The target is a response regulator receiver domain-containing protein from the bacterium Algoriphagus, and the chain used here may be only one domain of it. Receiver domains are signaling switches, typically controlled by phosphorylation of a conserved aspartate. The binder is a nanobody, the small single-domain antibody fragment found in camelids. Both chains are numbered sequentially from their first residue.

Target sequence: MSESKKILVGEDSSIIINLTKNVLAFENYQMKAARNGKQVLEFLEKEPFDLILMDISMPVMDGVECTRLIRSHSNPAVSKLPIIAISGNIHNYTPEEFRRLGFDDFIQKPLDYDKVLATVKKILS

Starting nanobody: QVQLVESGGGSVQAGGSLRLSCAASGVVDSIDYMGWFRQAPGKQREFVAAIKTSTGKTYYADSVKGRFTITRDNAKNTMYLQMDSLKPEDTAVYYCNALVELKPDEEDDYWGQGTQVTVSS

This is the structural model for those sequences.
Amino acid sequence: MSESKKILVGEDSSIIINLTKNVLAFENYQMKAARNGKQVLEFLEKEPFDLILMDISMPVMDGVECTRLIRSHSNPAVSKLPIIAISGNIHNYTPEEFRRLGFDDFIQKPLDYDKVLATVKKILS
Amino acid sequence: QVQLVESGGGSVQAGGSLRLSCAASGVVDSIDYMGWFRQAPGKQREFVAAIKTSTGKTYYADSVKGRFTITRDNAKNTMYLQMDSLKPEDTAVYYCNALVELKPDEEDDYWGQGTQVTVSS
Repeated sequence: MSESKKILVGEDSSIIINLTKNVLAFENYQMKAARNGKQVLEFLEKEPFDLILMDISMPVMDGVECTRLIRSHSNPAVSKLPIIAISGNIHNYTPEEFRRLGFDDFIQKPLDYDKVLATVKKILS
Repeated sequence: QVQLVESGGGSVQAGGSLRLSCAASGVVDSIDYMGWFRQAPGKQREFVAAIKTSTGKTYYADSVKGRFTITRDNAKNTMYLQMDSLKPEDTAVYYCNALVELKPDEEDDYWGQGTQVTVSS
């Protein structure tokens, strides 16, 4: 029996964090929330994760800068983590630009939480 | 900018009911979700319920499912929390919250000042 998957969520909104946690719990995924890109990096140094949901727009360090640093990490368990971008302004980026920035997939805001769960399941399957 | 004003808090015996209201004003057309959080003395603020403004889809913490009902009157930009079968452990300050997207990729949480709910055994 494999252990349940653990998702790191970079997001600074309390309601988004809690709604995401609610839908991820349906699949028994565990979740930890980081409220800015710097906190994302701090948690990656402290414990393992299986996937990152990364809001592009975060205070202190945004999700693009954070992803660049993750992809440059010397440890492949960190640098190769699946990262799904969450963006309200997906039209500012082509899919090729998202992939070049280091993202494996993206989800358009405002969030459909059933789609969030489906996208996470697809990547983790 | 959004302003949130809660009302309806008070004291009630266990098994009783209360109805909280949260009136939103300001840039209300940009509100994606409205919700309730609560904080008991010495505890972290915890999620209670939320409603998506565009669809009316609701979400509840497990501890309140079946006892609390969240609704929204879109015309009045007012959210309600009907709290039935209240227990002493529901005693807390209840905060209204709104998630607002003023610009793409920029969301802000707005909070009310809170309203006290006290449930006596």

The site combines two kinds of surface. One is acidic, with target residues Glu11, Asp12, Asp55 and Asp62 close to the basic Lys109. The other is greasier, formed by Ile15, Ile16, Leu19, Pro110 and Leu111. Ser13, Ser14 and Arg35 offer polar and charged partners nearby.

Everything below, structures and verdicts alike, is a prediction model's view of the interface, not a lab result. Each mutant is compared with the baseline, meaning the best design so far. At the outset that is the starting nanobody, for which the model can't settle on a trustworthy binding pose.

## Trial 1: Ala50→Trp/Tyr59→Val

Could Ala50→Trp/Tyr59→Val give the nanobody a tighter hold on the target? No, a looser hold is predicted, and the baseline stays. Both positions are in CDR2. One replacement adds a large aromatic ring, while the other removes one. Neither the baseline nor the mutant has a reliable pose, so there are no contacts to explain the drop, and the two changes can't be judged separately.

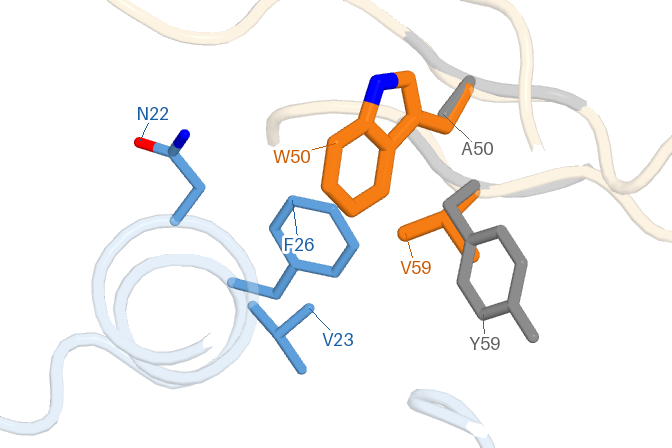
Ala50→Trp/Tyr59→Val, with the old side chains in gray, the new ones in orange and target residues Asn22, Val23 and Phe26 in blue; the old binder is laid onto the new pose. Here and below, any dashes link polar atoms that lie close in one sampled model; a bond that most other predictions lack is treated as absent in the text.

## Trial 2: Asp105→Tyr

Is binding to the target preserved, improved, or reduced following Asp105→Tyr? Preserved, according to the prediction, so the baseline doesn't change. This CDR3 replacement trades a small negative charge for a bulky aromatic ring. The model places neither version with confidence, so what residue 105 does at the interface remains open.

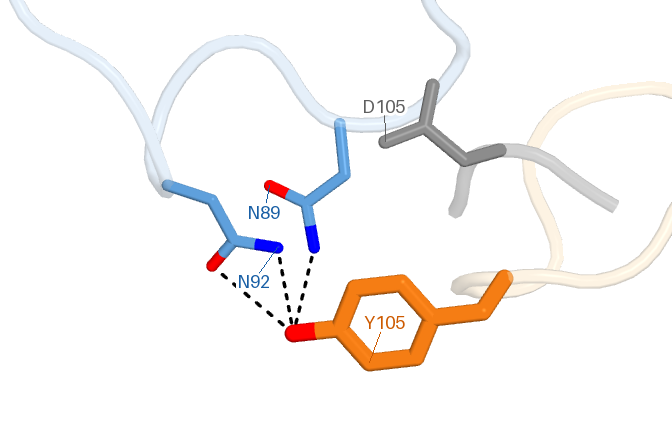
Asp105→Tyr near target residues Asn89 and Asn92, with the old binder laid onto the new pose.

## Trial 3: Asp109→Glu

Does Asp109→Glu make this nanobody a better binder? Yes, it is predicted to, and the mutant becomes the new baseline. The model now commits to a pose. In it, Glu109, near the end of CDR3, sits against the target's Ser13 and Ser14. Its side chain hydrogen-bonds to Ser14, including that residue's backbone, and forms a salt bridge with the target's Arg35. Aspartate carries the same charge on a shorter side chain, so the extra length is probably what helps.

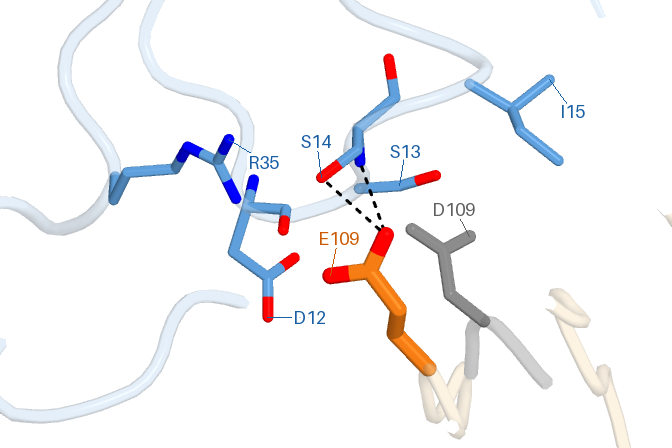
Asp109→Glu beside target residues Asp12, Ser13, Ser14, Ile15 and Arg35.

## Trial 4: Glu107→Tyr/Glu109→Lys

Does the Glu107→Tyr/Glu109→Lys variant retain less affinity for the target than the baseline? Yes, far less is predicted, and the baseline stands. Before the change, the binder's Glu107 forms a salt bridge with the target's Lys109, although it also lies near the acidic Glu11 and Asp55. The binder's Glu109 holds Ser13, Ser14 and Arg35. In the mutant, the model loses its grip on the pose. A lysine at 109 would bring positive charge toward Arg35, which may contribute, but the pair doesn't show how much each replacement costs.

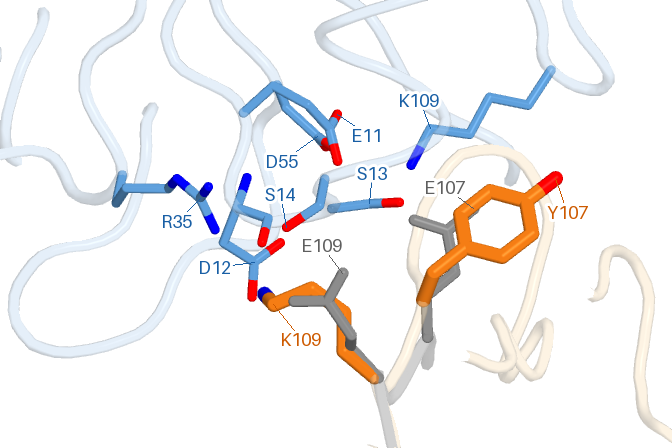
Glu107→Tyr/Glu109→Lys laid onto the earlier design's pose, with target residues Glu11, Asp12, Ser13, Ser14, Arg35, Asp55 and Lys109.

## Trial 5: Lys52→Val

Could Lys52→Val give the nanobody a tighter hold on the target? No, the hold is predicted to stay similar, and the baseline is kept. In CDR2, neither the lysine nor the valine makes a lasting contact with the target. Other parts of the binder do shift: Tyr33 gains a hydrogen bond to the backbone of the target's Leu111, and Lys57 a salt bridge with Asp114. Meanwhile, Pro104 leaves the target's Gly88, and Asp105 loses a salt bridge with Lys109. These gains and losses may roughly cancel.

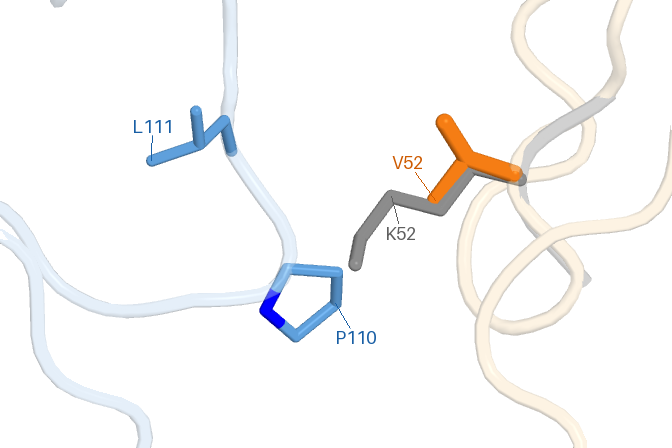
Lys52→Val near target residues Pro110 and Leu111, with the old binder laid onto the new pose.

## Trial 6: Pro104→Gly

Is binding to the target preserved, improved, or reduced following Pro104→Gly? Reduced, the model predicts, so the baseline remains. In the baseline, the CDR3 proline rests against the target's Gly88. Once it is replaced, no dependable pose is left. Glycine has no side chain to fill that space, which may be part of the reason.

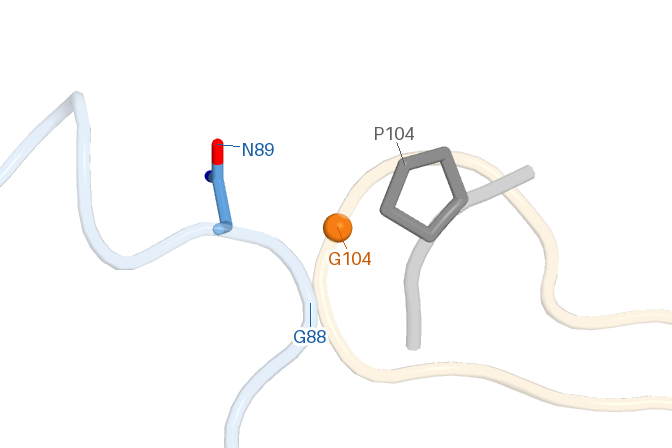
Pro104→Gly beside target residues Gly88 and Asn89.

## Trial 7: Leu99→Ala

Does Leu99→Ala make this nanobody a better binder? Yes, by prediction, and it is carried forward as the new baseline. Leu99, in CDR3, lies against the target's Ser13 and Ile16, whereas the smaller alanine touches Ile15. Nearby, the binder's Glu101 gains contact with Ile16 and Pro110, plus a hydrogen bond to the backbone of Leu111. Pro104 loses Gly88, and Asp105 moves away from Ser57 and the like-charged Asp55. The smaller side chain may simply let the loop sit better.

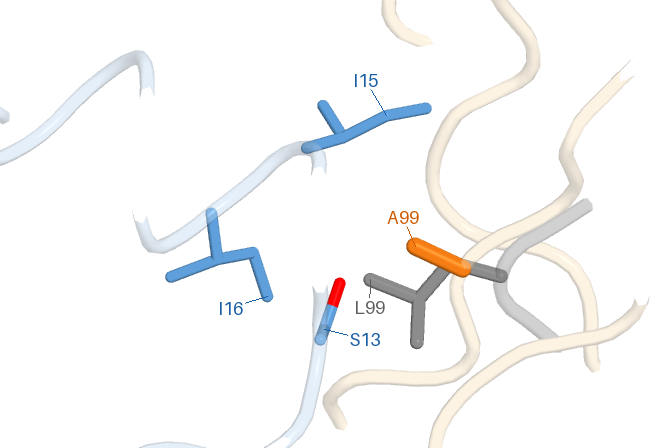
Leu99→Ala beside target residues Ser13, Ile15 and Ile16.

## Trial 8: Gly35→Thr

Does the Gly35→Thr variant retain less affinity for the target than the baseline? Yes, far less is predicted, and the baseline holds. Gly35, in CDR1, only grazes the target's Ile15. With threonine there, the model no longer supports a definite pose. Any side chain is bulkier than glycine's single hydrogen, so crowding is a plausible cause.

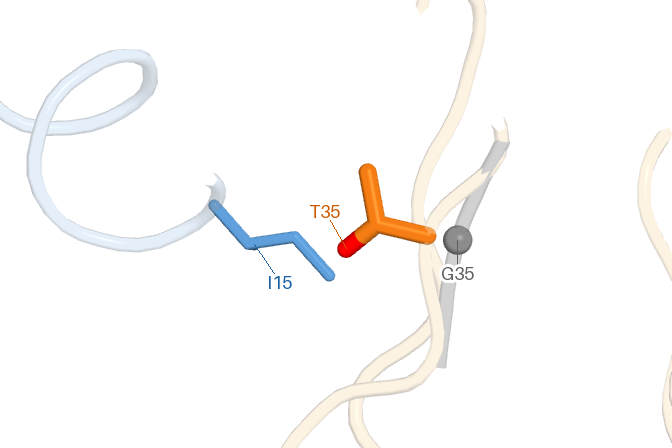
Gly35→Thr laid onto the earlier design's pose, with target residue Ile15.

## Trial 9: Glu101→Phe

Could Glu101→Phe give the nanobody a tighter hold on the target? No, a looser hold is predicted, and the baseline stays. Glu101 is a busy CDR3 residue. It lies against the target's Ile16, Lys109 and Pro110, its backbone hydrogen-bonds to Lys109, and its side chain hydrogen-bonds to the backbone of Leu111. Phenylalanine keeps only the contacts with Ile16 and Lys109, and the neighboring Leu102 also lets go of Lys109. A nonpolar ring can't replace the glutamate's hydrogen bond, which probably matters here.

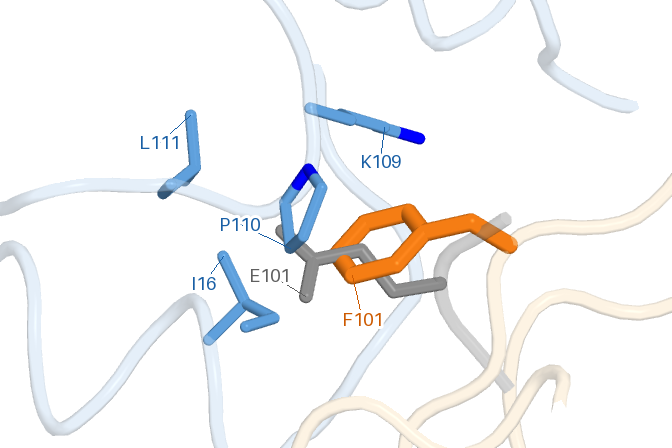
Glu101→Phe beside target residues Ile16, Lys109, Pro110 and Leu111.

## Trial 10: Glu101→Leu

Is binding to the target preserved, improved, or reduced following Glu101→Leu? Reduced, on the model's reading, with no change of baseline. Leucine keeps none of the glutamate's lasting contacts, and Leu102 again loses the target's Lys109. As with phenylalanine, the nonpolar side chain offers neither charge nor hydrogen bonding, a likely disadvantage next to a lysine.

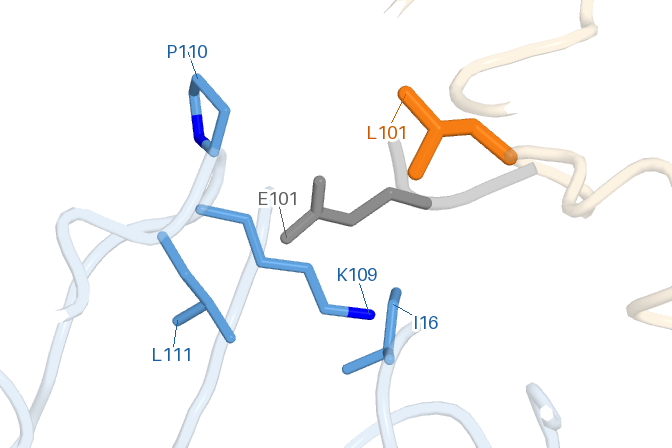
Glu101→Leu beside target residues Ile16, Lys109, Pro110 and Leu111.

## Trial 11: Glu109→Arg

Does Glu109→Arg make this nanobody a better binder? No, it is predicted to be a far worse one, and the baseline is unchanged. The glutamate still touches the target's Ser13, hydrogen-bonds to Ser14 and its backbone, and pairs with Arg35. With arginine, the prediction yields no pose worth trusting. This time the charge reversal stands alone, and setting arginine against arginine probably brings repulsion where there was attraction.

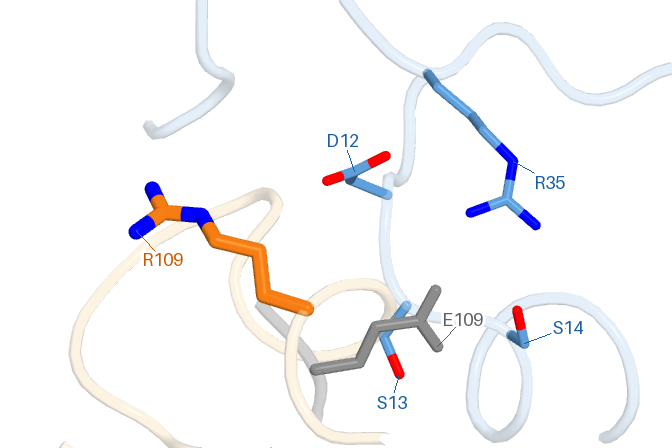
Glu109→Arg laid onto the earlier design's pose, with target residues Asp12, Ser13, Ser14 and Arg35.

## Trial 12: Asp32→Leu/Lys52→Val

Does the Asp32→Leu/Lys52→Val variant retain less affinity for the target than the baseline? No, it is predicted to hold far more, and it becomes the new baseline. Asp32, in CDR1, has no lasting contact, but its leucine replacement lies along the target's Lys109. Lys52 merely brushes Pro110 and Leu111, while valine settles against Pro110.

The pose shifts too. Tyr33 now reaches Pro110 and the backbone of Leu111, and Phe47 meets Leu19, while Glu101 gives up Ile16, Pro110 and Leu111. Nonpolar side chains plausibly suit this greasier patch. Lys52→Val alone made little difference on an earlier baseline, but Asp32→Leu isn't tested alone, so the credit belongs to the pair.

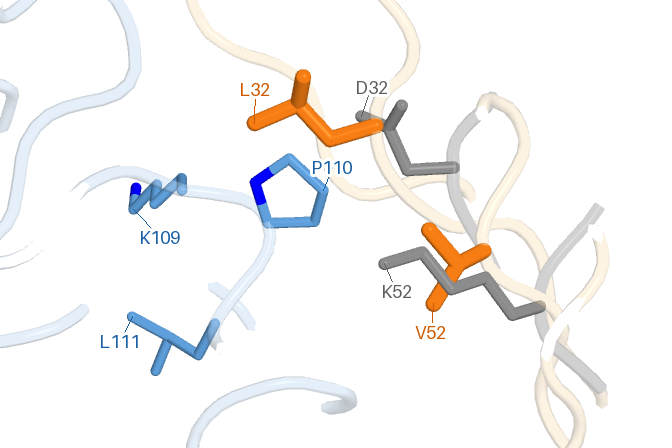
Asp32→Leu/Lys52→Val beside target residues Lys109, Pro110 and Leu111.

## Trial 13: Ala99→Leu

Could Ala99→Leu give the nanobody a tighter hold on the target? No, a much looser hold is predicted, and the baseline stays. The alanine lightly touches the target's Ser13 and Ile15, while leucine presses on Ser13 and Ile16. Asp105 picks up hydrogen bonds to Ser57, Ser87 and the backbone of Gly88. But the pose moves, and three contacts disappear: Leu32 with Lys109, Phe47 with Leu19, and Ala50 with Ile15. The larger side chain probably pushes the binder out of its preferred placement.

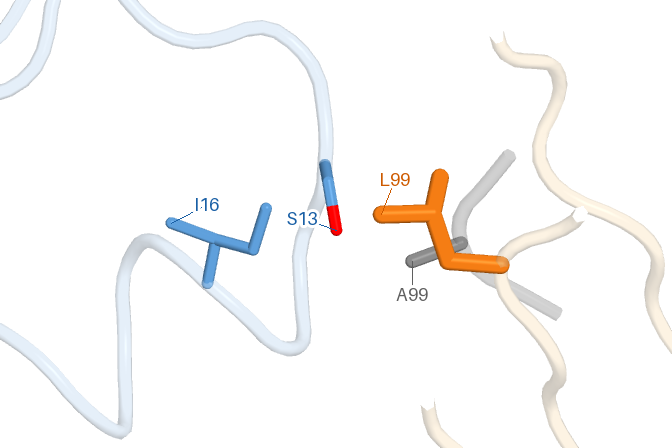
Ala99→Leu beside target residues Ser13 and Ile16.

## Trial 14: Glu107→Asp

Is binding to the target preserved, improved, or reduced following Glu107→Asp? Preserved, by prediction, so the baseline remains. Either side chain puts a negative charge near the target's Asp12. Around it, the backbone hydrogen bond to Met58 passes from Asp105 to Pro104, and Asp108's backbone gains one to Asp12. Keeping the same charge likely explains why so little changes.

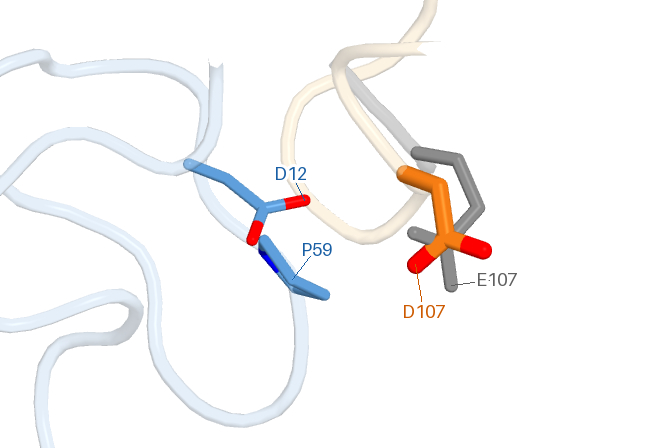
Glu107→Asp near target residues Asp12 and Pro59.

## Trial 15: Ala99→Leu/Glu107→Asp

Does Ala99→Leu/Glu107→Asp make this nanobody a better binder? No, a far worse one is predicted, and the baseline is kept. Asp107 now forms a salt bridge with the target's Lys109, though it also nears Asp55. Leu99 again presses on Ser13 and Ile16, the pose shifts, and Leu32 and Ala50 lose Lys109 and Ile15. Since Glu107→Asp alone is neutral and Ala99→Leu alone is just as harmful, the bulk at 99 is the likelier culprit.

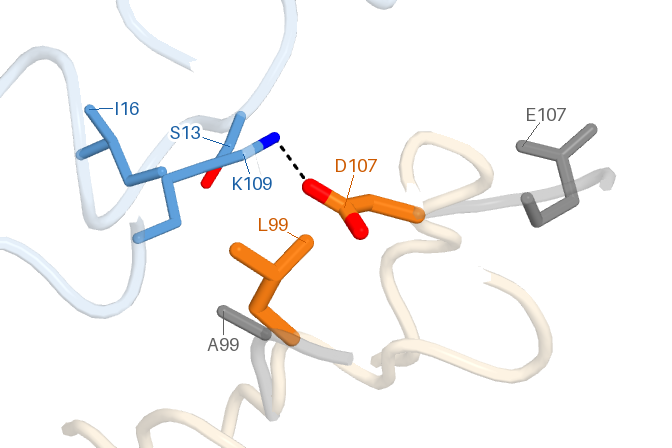
Ala99→Leu/Glu107→Asp near target residues Ser13, Ile16 and Lys109, with the old binder laid onto the new pose.

## Trial 16: Gly35→Asp

Does the Gly35→Asp variant retain less affinity for the target than the baseline? Yes, far less is predicted, and the baseline stands. Aspartate makes fuller contact with the target's Ile15 than glycine does, and Lys57 gains a salt bridge with Asp114. Yet the pose shifts, Ala50 leaves Ile15, and Glu101 loses its hydrogen bond to Ser57. As with threonine, added size at 35 is the probable problem.

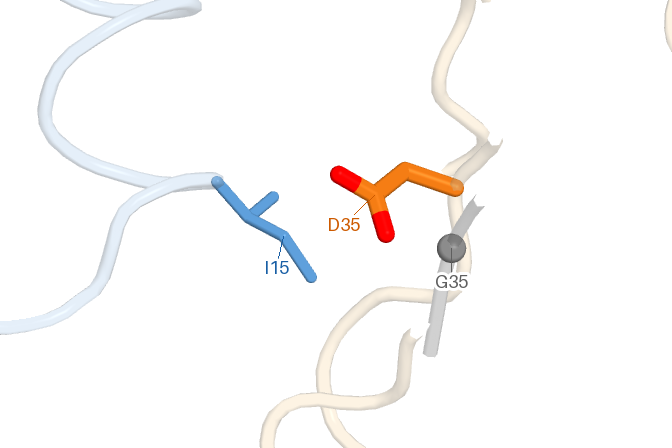
Gly35→Asp beside target residue Ile15.

## Trial 17: Glu106→Leu

Could Glu106→Leu give the nanobody a tighter hold on the target? No, the hold is predicted to stay similar, and the baseline is unchanged. Glu106 barely meets the target's Met58 and Pro59, and leucine makes no lasting contact at all. Ala50 and Glu101 lose the same contacts with Ile15 and Ser57 as in the Gly35→Asp mutant, yet here the prediction hardly moves. Those losses alone therefore don't explain that mutant's steep drop.

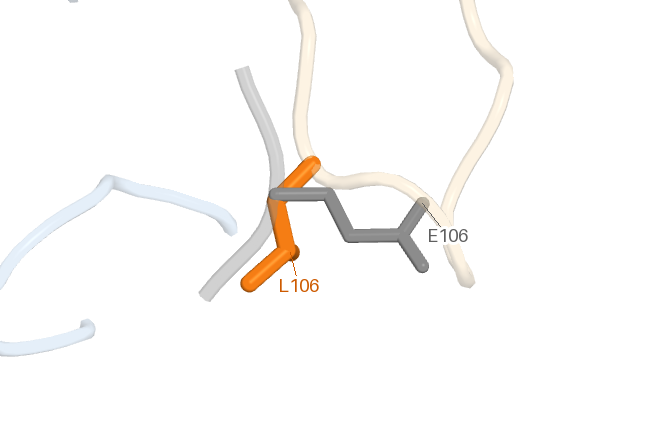
Glu106→Leu, with no target residue close enough to be drawn.

## What this target wants from a binder

The best design overall is the Asp32→Leu/Lys52→Val mutant, which also carries Asp109→Glu and Leu99→Ala. It is predicted to bind far better than the starting nanobody, in a pose the model trusts.

Final nanobody: QVQLVESGGGSVQAGGSLRLSCAASGVVDSILYMGWFRQAPGKQREFVAAIVTSTGKTYYADSVKGRFTITRDNAKNTMYLQMDSLKPEDTAVYYCNAAVELKPDEEDEYWGQGTQVTVSS

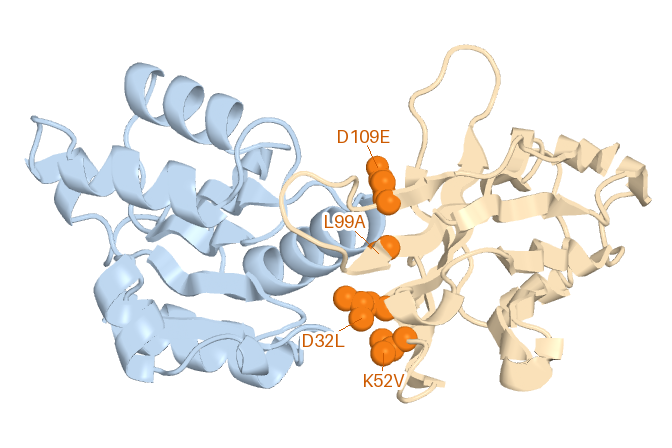
The whole final complex, with the target in pale blue, the binder in pale orange and the side chains that differ from the start shown as orange spheres.

The predictions favor a long, negatively charged side chain at binder position 109, where glutamate meets the target's Ser13, Ser14 and Arg35. Aspartate does less well there, and positive charge is best avoided: arginine fails alone, and lysine fails alongside a second change.

They also favor little bulk at two positions. Alanine beats leucine at 99, and glycine at 35 tolerates neither threonine nor aspartate. More contact with the target doesn't rescue a side chain that disturbs the pose.

Against the target's Pro110 and the length of Lys109, nonpolar side chains at 32 and 52 look favorable as a pair, though their shares are unresolved. Tyr33, Phe37, Phe47 and Trp111 add aromatic contacts around Ser14, Ile15, Leu19 and Pro110, but no replacement tests them.

At 101, glutamate is preferred to phenylalanine or leucine. In the final pose it pairs with the target's Lys109 and hydrogen-bonds to Ser57, although those replacements were tried on an earlier baseline. Proline at 104 also looks worth keeping over glycine, with the same caveat.

Positions 106 and 107 seem more forgiving, at least toward leucine and aspartate respectively. The evidence is thinnest at 50, 59 and 105, whose replacements were tried before there was a pose to interpret.